# A nanobody interface on the V-type domain of horse CD2

The target is the Ig-like V-type domain of the T-cell surface antigen CD2 from Equus caballus: KKNITILGALERDINLDIPAFQMSEHVEDIQWSKGKTKIAKFKNGSMTFQKDKTYEVLKNGTLKIKHLERIHEGTYKVDAYDSDGKNVLEETFHLSLLE

The starting binder is a nanobody (VHH) of 118 residues: QVQLQESGGGLVQAGGSLRLSCAASGSSISTYIVGWYRQAPGKEREFVAAILPDGSTYYADSVKGRFTISRDNAKNTVYLQMNSLKPEDTAVYYCAVFDGSTYYLVYWGQGTQVTVSS

A model of the two together, with the target as the first chain:
């Protein structure tokens, strides 16, 4: 069970930091999703997919969400894969917004 | 490290009041954000109220004007005063502690049942 709850504030930025995670040469892909929608994909140190400019994956795998709006509240999931295609990390974030 | 014990739940008639307490142990809550969430049967757990270390308070729209969150650092306890209760407030209420710097959840309480009858 890897459920993380985090609070954010409207009109501010937030980082969804992956706990105890270190980006390494063994991690090849990182995928972030909101609900069922893919929002960003990061491969070999570069972002290869970005649903829109509000979502940015930082070099350490962190998802940054810029200028929070009510539509950003909800559940986010990160999956990381090694070079063999093995899922080496799966975390779920529940973002609640302070009004 | 920090542990939470909720109390004060129960059965109350619509229009009535209840006061929930969230007593913390293991660490002082003075630097934490403390929140209340609730979960009705078949629904996801939803935010109710939070109090920040600086004393700022936040409420879900559905409870504004009826619920008041407060903190007593000397007793290491957070309270949720619930007035003008409605049947739709029926839920298990959970207190939660968030790191005051990172805003990440640290610990969920075990929950206390609130039932509002018509």
């Amino acid at each position: 069970k890897k459920n993380i709850t985090i609070l954010g504030a409207l009109e501010r930025d937030i980082n969804l930091d992956i706990p105890a995670f270190q980006m390494s040469e063994h991690v090849e892909d990182i995928q972030w999703s909101k609900g069922k929608t893919k929002i960003a994909k990061f491969k070999n140190g570069s972002m290869t997919f970005q649903k829109d400019k509000t979502y940015e994956v930082l070099k350490n795998g962190t998802l940054k969400i810029k200028h929070l709006e009510r539509i950003h509240e909800g559940t986010y999931k990160v999956d990381a894969y090694d070079s063999d295609g093995k899922n080496v990390l799966e975390e779920t974030f529940h973002l609640s917004l302070l009004e | 490290q920090v542990q939470l014990q909720e109390s004060g739940g129960g059965l109350v008639q619509a229009g009535g009041s209840l006061r929930l307490s969230c007593a913390a142990s293991g660490s002082s809550i003075s630097t934490y954000i403390v929140g209340w969430y609730r979960q009705a049967p078949g629904k996801e757990r939803e935010f109710v109220a939070a109090i920040l270390p600086d004393g700022s308070t936040y409420y879900a729209d559905s409870v504004k004007g009826r619920f008041t969150i407060s903190r007593d650092n000397a007793k290491n306890t957070v309270y949720l005063q619930m007035n003008s209760l409605k049947p739709e407030d029926t839920a298990v209420y959970y207190c939660a502690v968030f790191d005051g710097s990172t805003y990440y959840l640290v610990y969920w309480g075990q929950g206390t049942q609130v039932t509002v009858s018509s």

The site centres on the target strand from Ile4 to Ala9, together with residues from Arg12 to Asp17 and the C-terminal Leu98 and Glu99. In the starting model, the binder's CDR3 pairs with that strand through backbone hydrogen bonds, while CDR2 and the nearby framework cover the C-terminal residues. Numbering is sequential along each chain and follows no antibody scheme.

All structures and binding effects here are computed predictions, and experiments might show otherwise. Each variant is made from and compared with the reference, the best design at that point.

## The CDR3 strand and CDR1

L105F replaces a binder leucine that lies against target Thr5 and shares a backbone hydrogen bond with it. The calculation disfavors this variant, and the starting design remains the reference. The model cannot place the variant reliably, so its contacts are unknown. One possibility is that the rigid ring fits poorly beside the paired backbones.

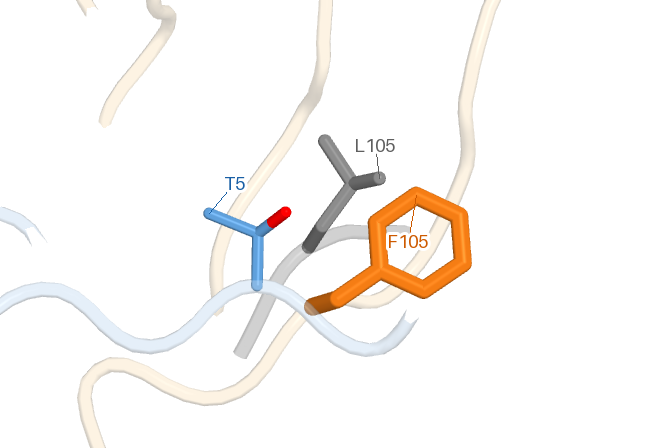
L105F is shown beside target Thr5, with the old side chain in gray, the new one in orange and the target in blue. Each close-up shows one of several predicted models, with close polar atoms joined by dashes; only those that persist from model to model count as bonds in the text.

Y104R changes the neighbouring binder tyrosine, which rests on target Ile4, Ile6 and Asp17 and hydrogen bonds to the Asp17 backbone. Predicted affinity decreases, and no dependable pose emerges. Although arginine could in principle pair with Asp17, its charge may be poorly suited to the two isoleucines.

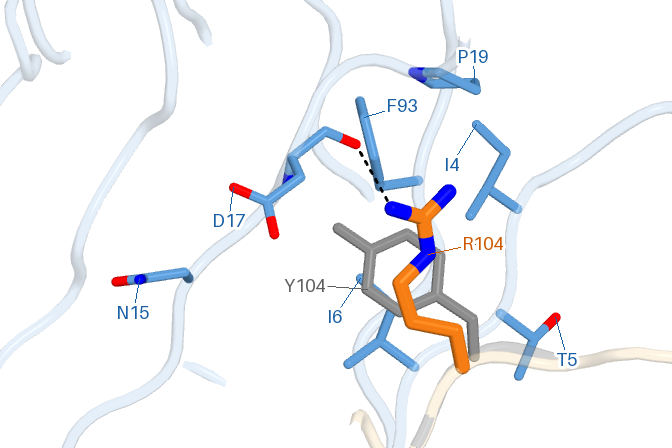
Y104R is shown among target residues including Ile4, Ile6 and Asp17.

T31S removes a methyl group from a binder CDR1 residue with no consistent target contact. The score is essentially unchanged, and the substitution is not kept. Serine makes no lasting contact either, which probably explains the indifference.

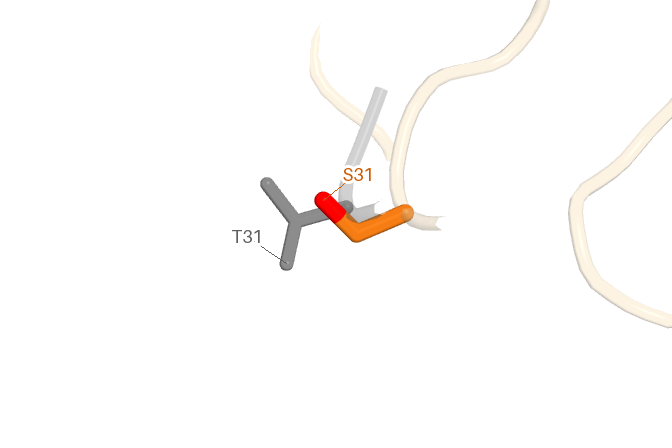
T31S is shown with no target residue near enough to draw.

Y103N and Y104M change two CDR3 residues together. Binder Tyr103 lies against target Leu7 and pairs with its backbone, while Tyr104 covers target Ile4, Ile6 and Asp17. The variant is superior by the score and becomes the reference.

Asn103 retains the backbone pairing, adds a hydrogen bond to the Leu7 backbone and touches target Ile14. Met104 covers the same residues as the tyrosine and also reaches target Pro19. Elsewhere, binder Ile33, Tyr37 and Phe98 lose their respective contacts with target Leu7, Ser96 and Thr5. A short amide may reinforce the strand pairing while flexible methionine adapts to the isoleucines, but neither substitution can be credited alone.

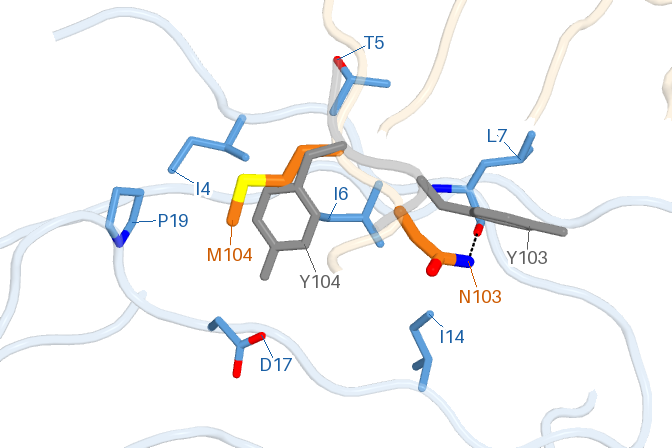
Y103N and Y104M are shown with target residues including Ile4, Ile6, Leu7, Ile14, Asp17 and Pro19.

## The side chains of CDR2 and CDR3

Y58Q puts an amide in place of the binder CDR2 ring that sits on target Leu98 and Glu99. This variant is expected to be a much weaker binder and is set aside. Gln58 still touches both residues and adds a hydrogen bond to the Glu99 backbone. Binder Ile33 and Tyr37 regain their contacts, while Asn103 loses target Ile14 and Met104 loses target Pro19. The new hydrogen bonds apparently do not make up for a broad aromatic surface and the accompanying shift in the interface.

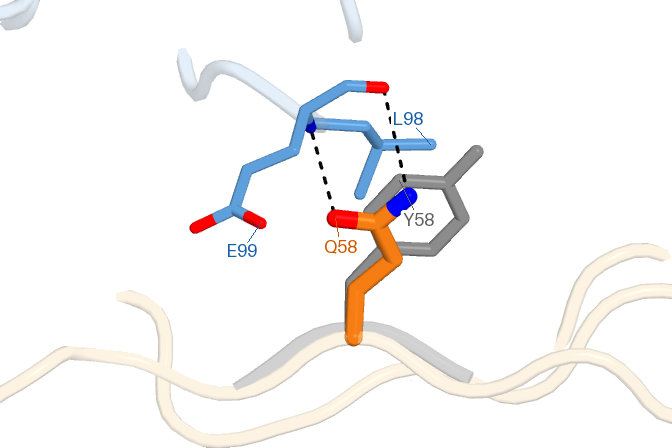
Y58Q is shown with target Leu98 and Glu99, the old binder overlaid on the new pose.

D54L and L105W alter both loops at once. Binder Asp54 in CDR2 forms a salt bridge with target Arg12, and Leu105 pairs with target Thr5. The variant is far less likely to bind, by the model, which finds no convincing placement for it. Losing the charge pair and enlarging residue 105 could each be costly, and their effects cannot be separated here.

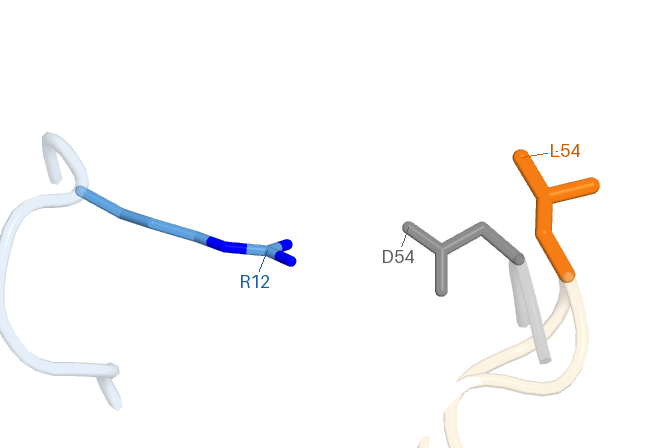
D54L is shown beside target Arg12, with the variant overlaid on the earlier design's pose.

M104N shortens the binder side chain that spans target Ile4, Ile6, Asp17 and Pro19, and makes it polar. The result is inferior by the score, so methionine stays. Asn104 reaches only the isoleucines, while binder Ser56 gains a hydrogen bond to target Arg12. Taken with Y104R, this suggests that the isoleucines prefer a largely nonpolar partner.

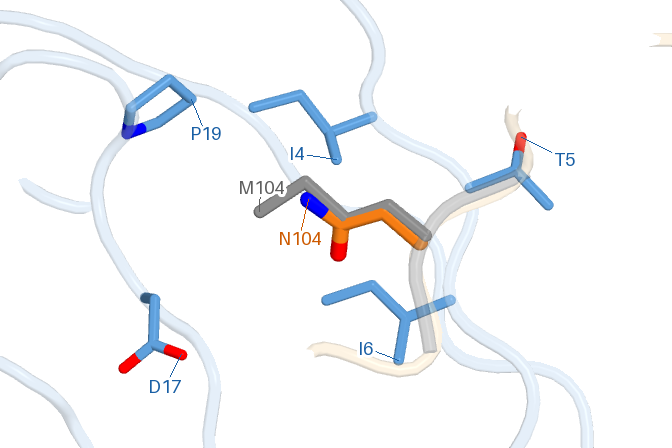
M104N is shown with target Ile4, Thr5, Ile6, Asp17 and Pro19.

I33H and Y58I replace a binder CDR1 isoleucine that only grazes target Leu7 and the tyrosine over target Leu98 and Glu99. Predicted affinity decreases sharply, and the binding geometry is uncertain. Loss of the ring at 58 would be consistent with Y58Q, although the more polar histidine near Leu7 may also contribute.

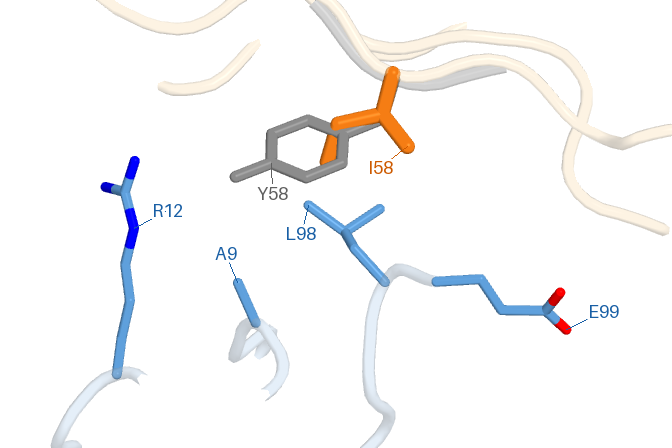
Y58I is shown with target Ala9, Arg12, Leu98 and Glu99, the variant overlaid on the earlier design's pose.

T102Q lengthens a binder CDR3 residue in marginal contact with target Ile6, Asn15 and Asp17. It is disfavored by the calculation. Gln102 does settle against Asp17, so the contacts offer no clear explanation. Accommodating a long, flexible side chain here may cost more than the contact returns.

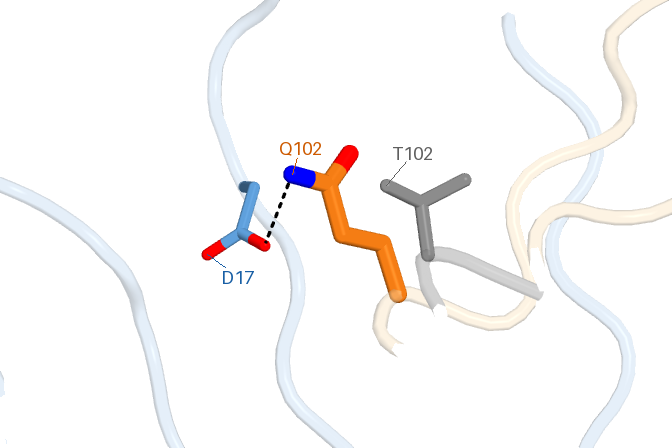
T102Q is shown beside target Asp17.

L52V shortens a binder CDR2 residue that just brushes target Arg12 and Leu98. The variant is far inferior by the score, leaving the Y103N and Y104M design as the reference. No reliable complex is predicted. Valine may be too short to fill the space beside these target residues, or its branching near the backbone may disturb CDR2.

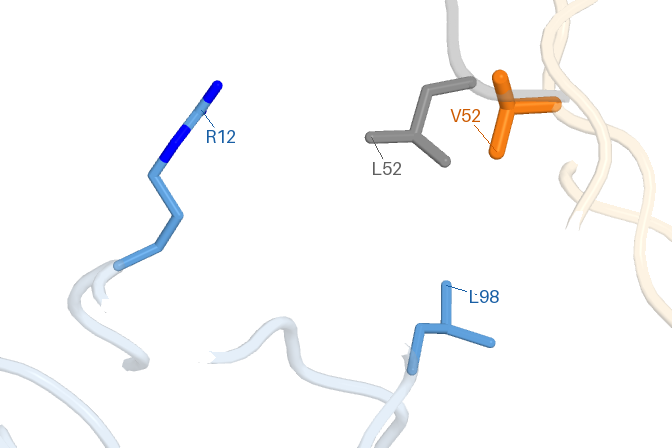
L52V is shown with target Arg12 and Leu98.

## CDR3 along the target strand

T102S trims the binder threonine at the fringe of target Ile6, Asn15 and Asp17. Predicted affinity increases, and Ser102 joins Asn103 and Met104 in the reference. Serine makes the same faint contacts, and binder Ser56 gains a hydrogen bond to target Arg12. That bond also appears in the disfavored M104N variant, so it does not guarantee an improvement. A smaller residue may let the loop settle more easily, though the local contacts do not show this.

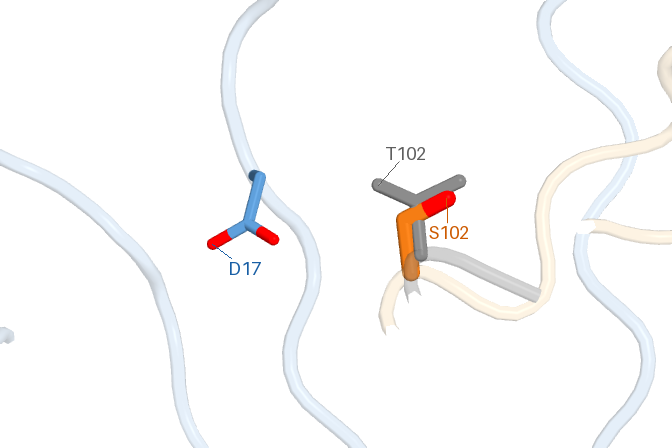
T102S is shown beside target Asp17.

L105F, now in the Ser102 background, again replaces the binder leucine paired with target Thr5. The calculation strongly disfavors it and yields no trustworthy pose. Seeing a loss in both backgrounds supports the inference that an aromatic ring does not fit this position.

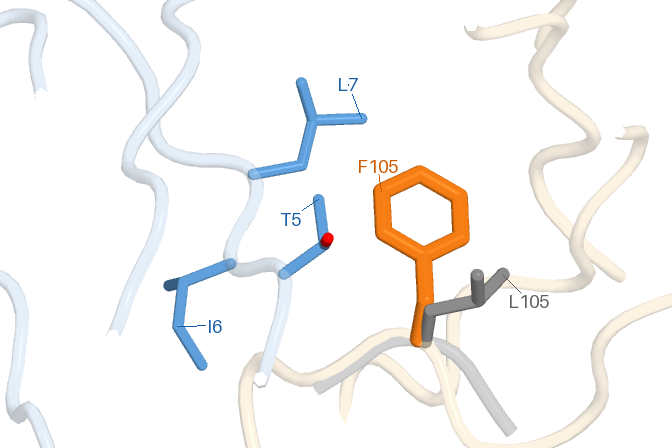
L105F is shown with target Thr5, Ile6 and Leu7.

F98H and S102Y change the binder phenylalanine that rests on target Leu7 and the serine bordering target Ile6, Asn15 and Asp17. By the model, this variant is much less likely to bind. Its position on the target is unresolved. Histidine offers Leu7 a more polar surface, and tyrosine adds bulk where small size seems preferred, so either or both could be responsible.

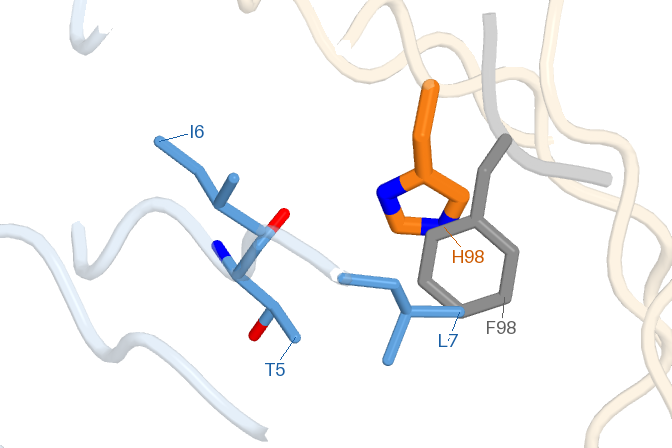
F98H is shown with target Thr5, Ile6 and Leu7.

L105V puts a smaller aliphatic residue at the binder position that touches and pairs with target Thr5. A weaker binder is expected, and leucine is retained. Val105 preserves both interactions, but other parts of the interface shift. In the binder framework, Tyr37 now touches target Thr5, and Phe47 reaches target Leu7 and Ser96. Binder Ala50 loses target Leu98, and Asp54 and Ser56 lose their bonds to target Arg12. Leucine may therefore have the size and shape that seat the nanobody with both CDR2 and CDR3 engaged.

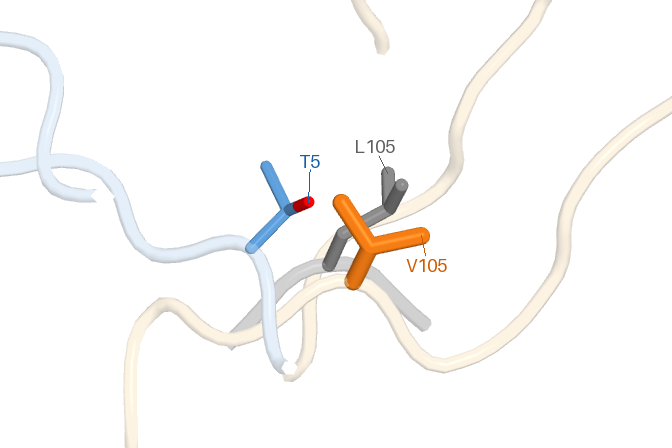
L105V is shown beside target Thr5.

## The surface around target Arg12, Leu98 and Leu7, and binder CDR1

L52F introduces a ring at the binder position that lightly touches target Arg12 and Leu98. The variant is favored by the calculation and becomes the reference. Phe52 makes steady contact with both residues, and binder Tyr58 gains a hydrogen bond to Arg12, although binder Ala50 loses its contact with Leu98. The order of valine, leucine and phenylalanine suggests a space that the larger side chain fills better. An aromatic face can suit both a leucine and the flat, charged end of an arginine.

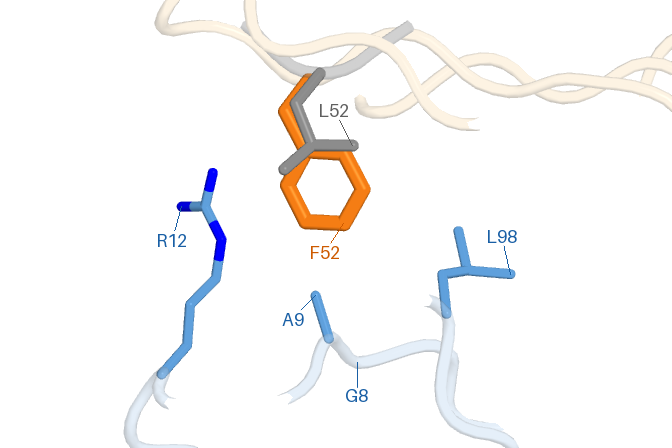
L52F is shown with target Gly8, Ala9, Arg12 and Leu98.

Y58K and F98L replace two binder rings. Tyr58 now lies against target Ala9, Leu98 and Glu99 and hydrogen bonds to Arg12, while Phe98 covers target Leu7. Predicted affinity falls steeply, with no credible bound arrangement. Lysine could pair with Glu99, but it would also bring positive charge near Arg12, and leucine would offer Leu7 less surface. The share due to each substitution is unknown.

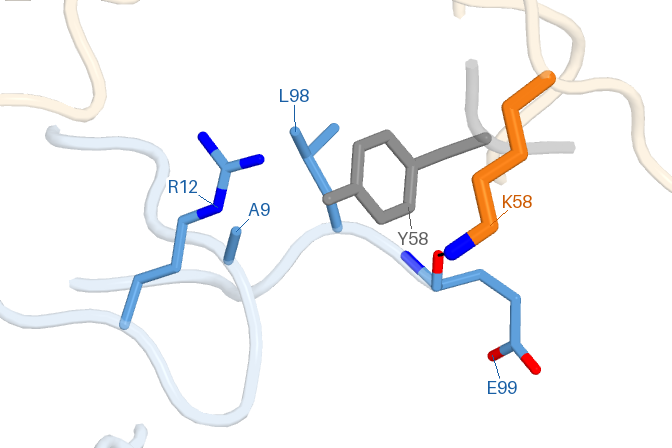
Y58K is shown with target Ala9, Arg12, Leu98 and Glu99.

F98I changes only the binder ring that contacts target Leu7. This variant is strongly disfavored by the calculation and cannot be placed with confidence. Because isoleucine is also nonpolar, hydrophobicity alone seems insufficient. The reach and flat shape of phenylalanine may matter for covering Leu7 or supporting CDR3, which would also fit the paired variants carrying histidine or leucine here.

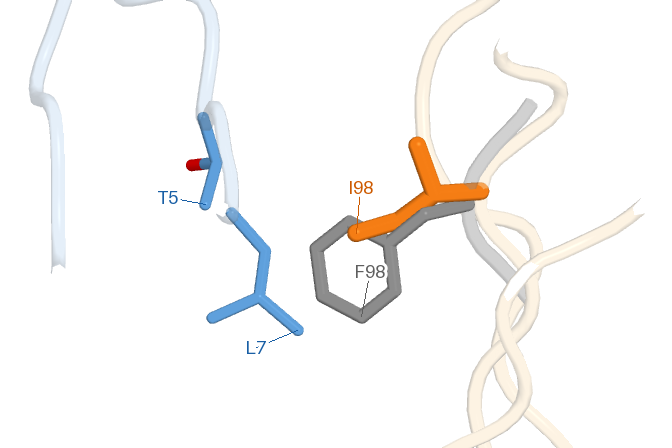
F98I is shown with target Thr5 and Leu7, the variant overlaid on the earlier design's pose.

T31S is made in the Phe52 background, where binder Thr31 still lacks a stable target contact. Predicted affinity stays about the same, and the reference keeps threonine. Serine again forms no persistent contact, consistent with a position outside the interface.

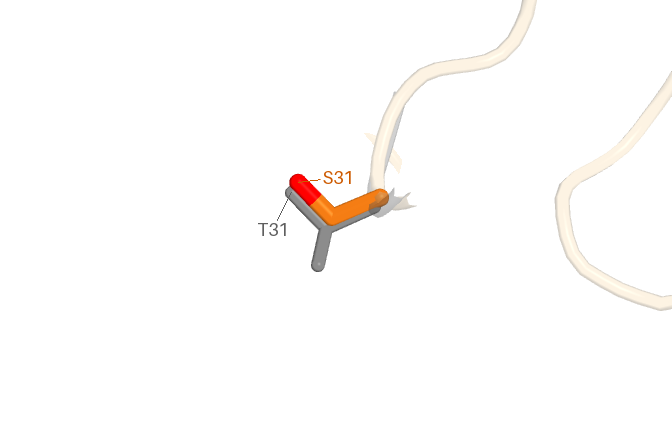
T31S is shown without target residues, as none lies close enough.

## The whole interface

The best design overall carries L52F, T102S, Y103N and Y104M: QVQLQESGGGLVQAGGSLRLSCAASGSSISTYIVGWYRQAPGKEREFVAAIFPDGSTYYADSVKGRFTISRDNAKNTVYLQMNSLKPEDTAVYYCAVFDGSSNMLVYWGQGTQVTVSS

It is far superior to the starting design by the score, and its interface is predicted with confidence.

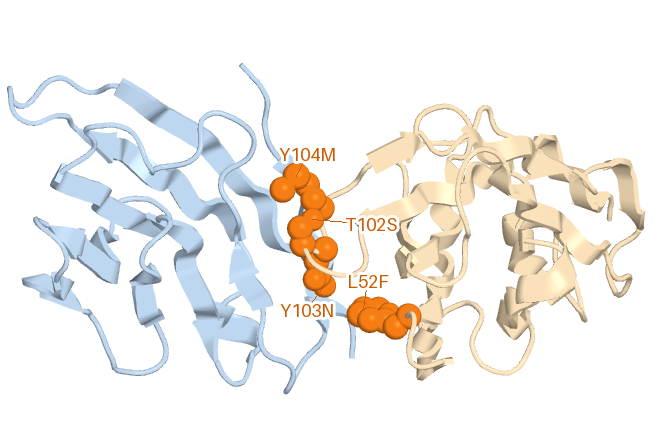
The final complex is shown with the target in pale blue, the binder in pale orange and the side chains that differ from the start as orange spheres.

The predictions favor a binder that pairs CDR3 with the target strand, joining the backbones of binder residues 103 and 105 to target Leu7 and Thr5. Asn103 and Met104 are favored as a pair, the first adding a hydrogen bond to Leu7 and the second giving target Ile4 and Ile6 a nonpolar partner. Among the residues tried, the binder does best with leucine at 105, a small serine at 102 and phenylalanine at 98 against Leu7.

Around target Leu98, the predictions favor an aromatic cover, supplied by binder Phe47, Phe52 and Tyr58. Target Arg12 lies against Phe52, forms a salt bridge with binder Asp54 and hydrogen bonds to binder Ser56 and Tyr58. The case for Phe47, Asp54 and Ser56 rests mainly on modelled contacts, since none is substituted alone.

The calculation argues against aromatic residues or valine at binder position 105, arginine or asparagine at 104, longer side chains at 102, a shorter one at 52, and the tested replacements of Tyr58 and Phe98. An added contact does not by itself raise predicted affinity, as Gln58 and Gln102 show. The favored side chains appear to be those that fit their own patch while leaving both the CDR3 pairing and the CDR2 contacts in place.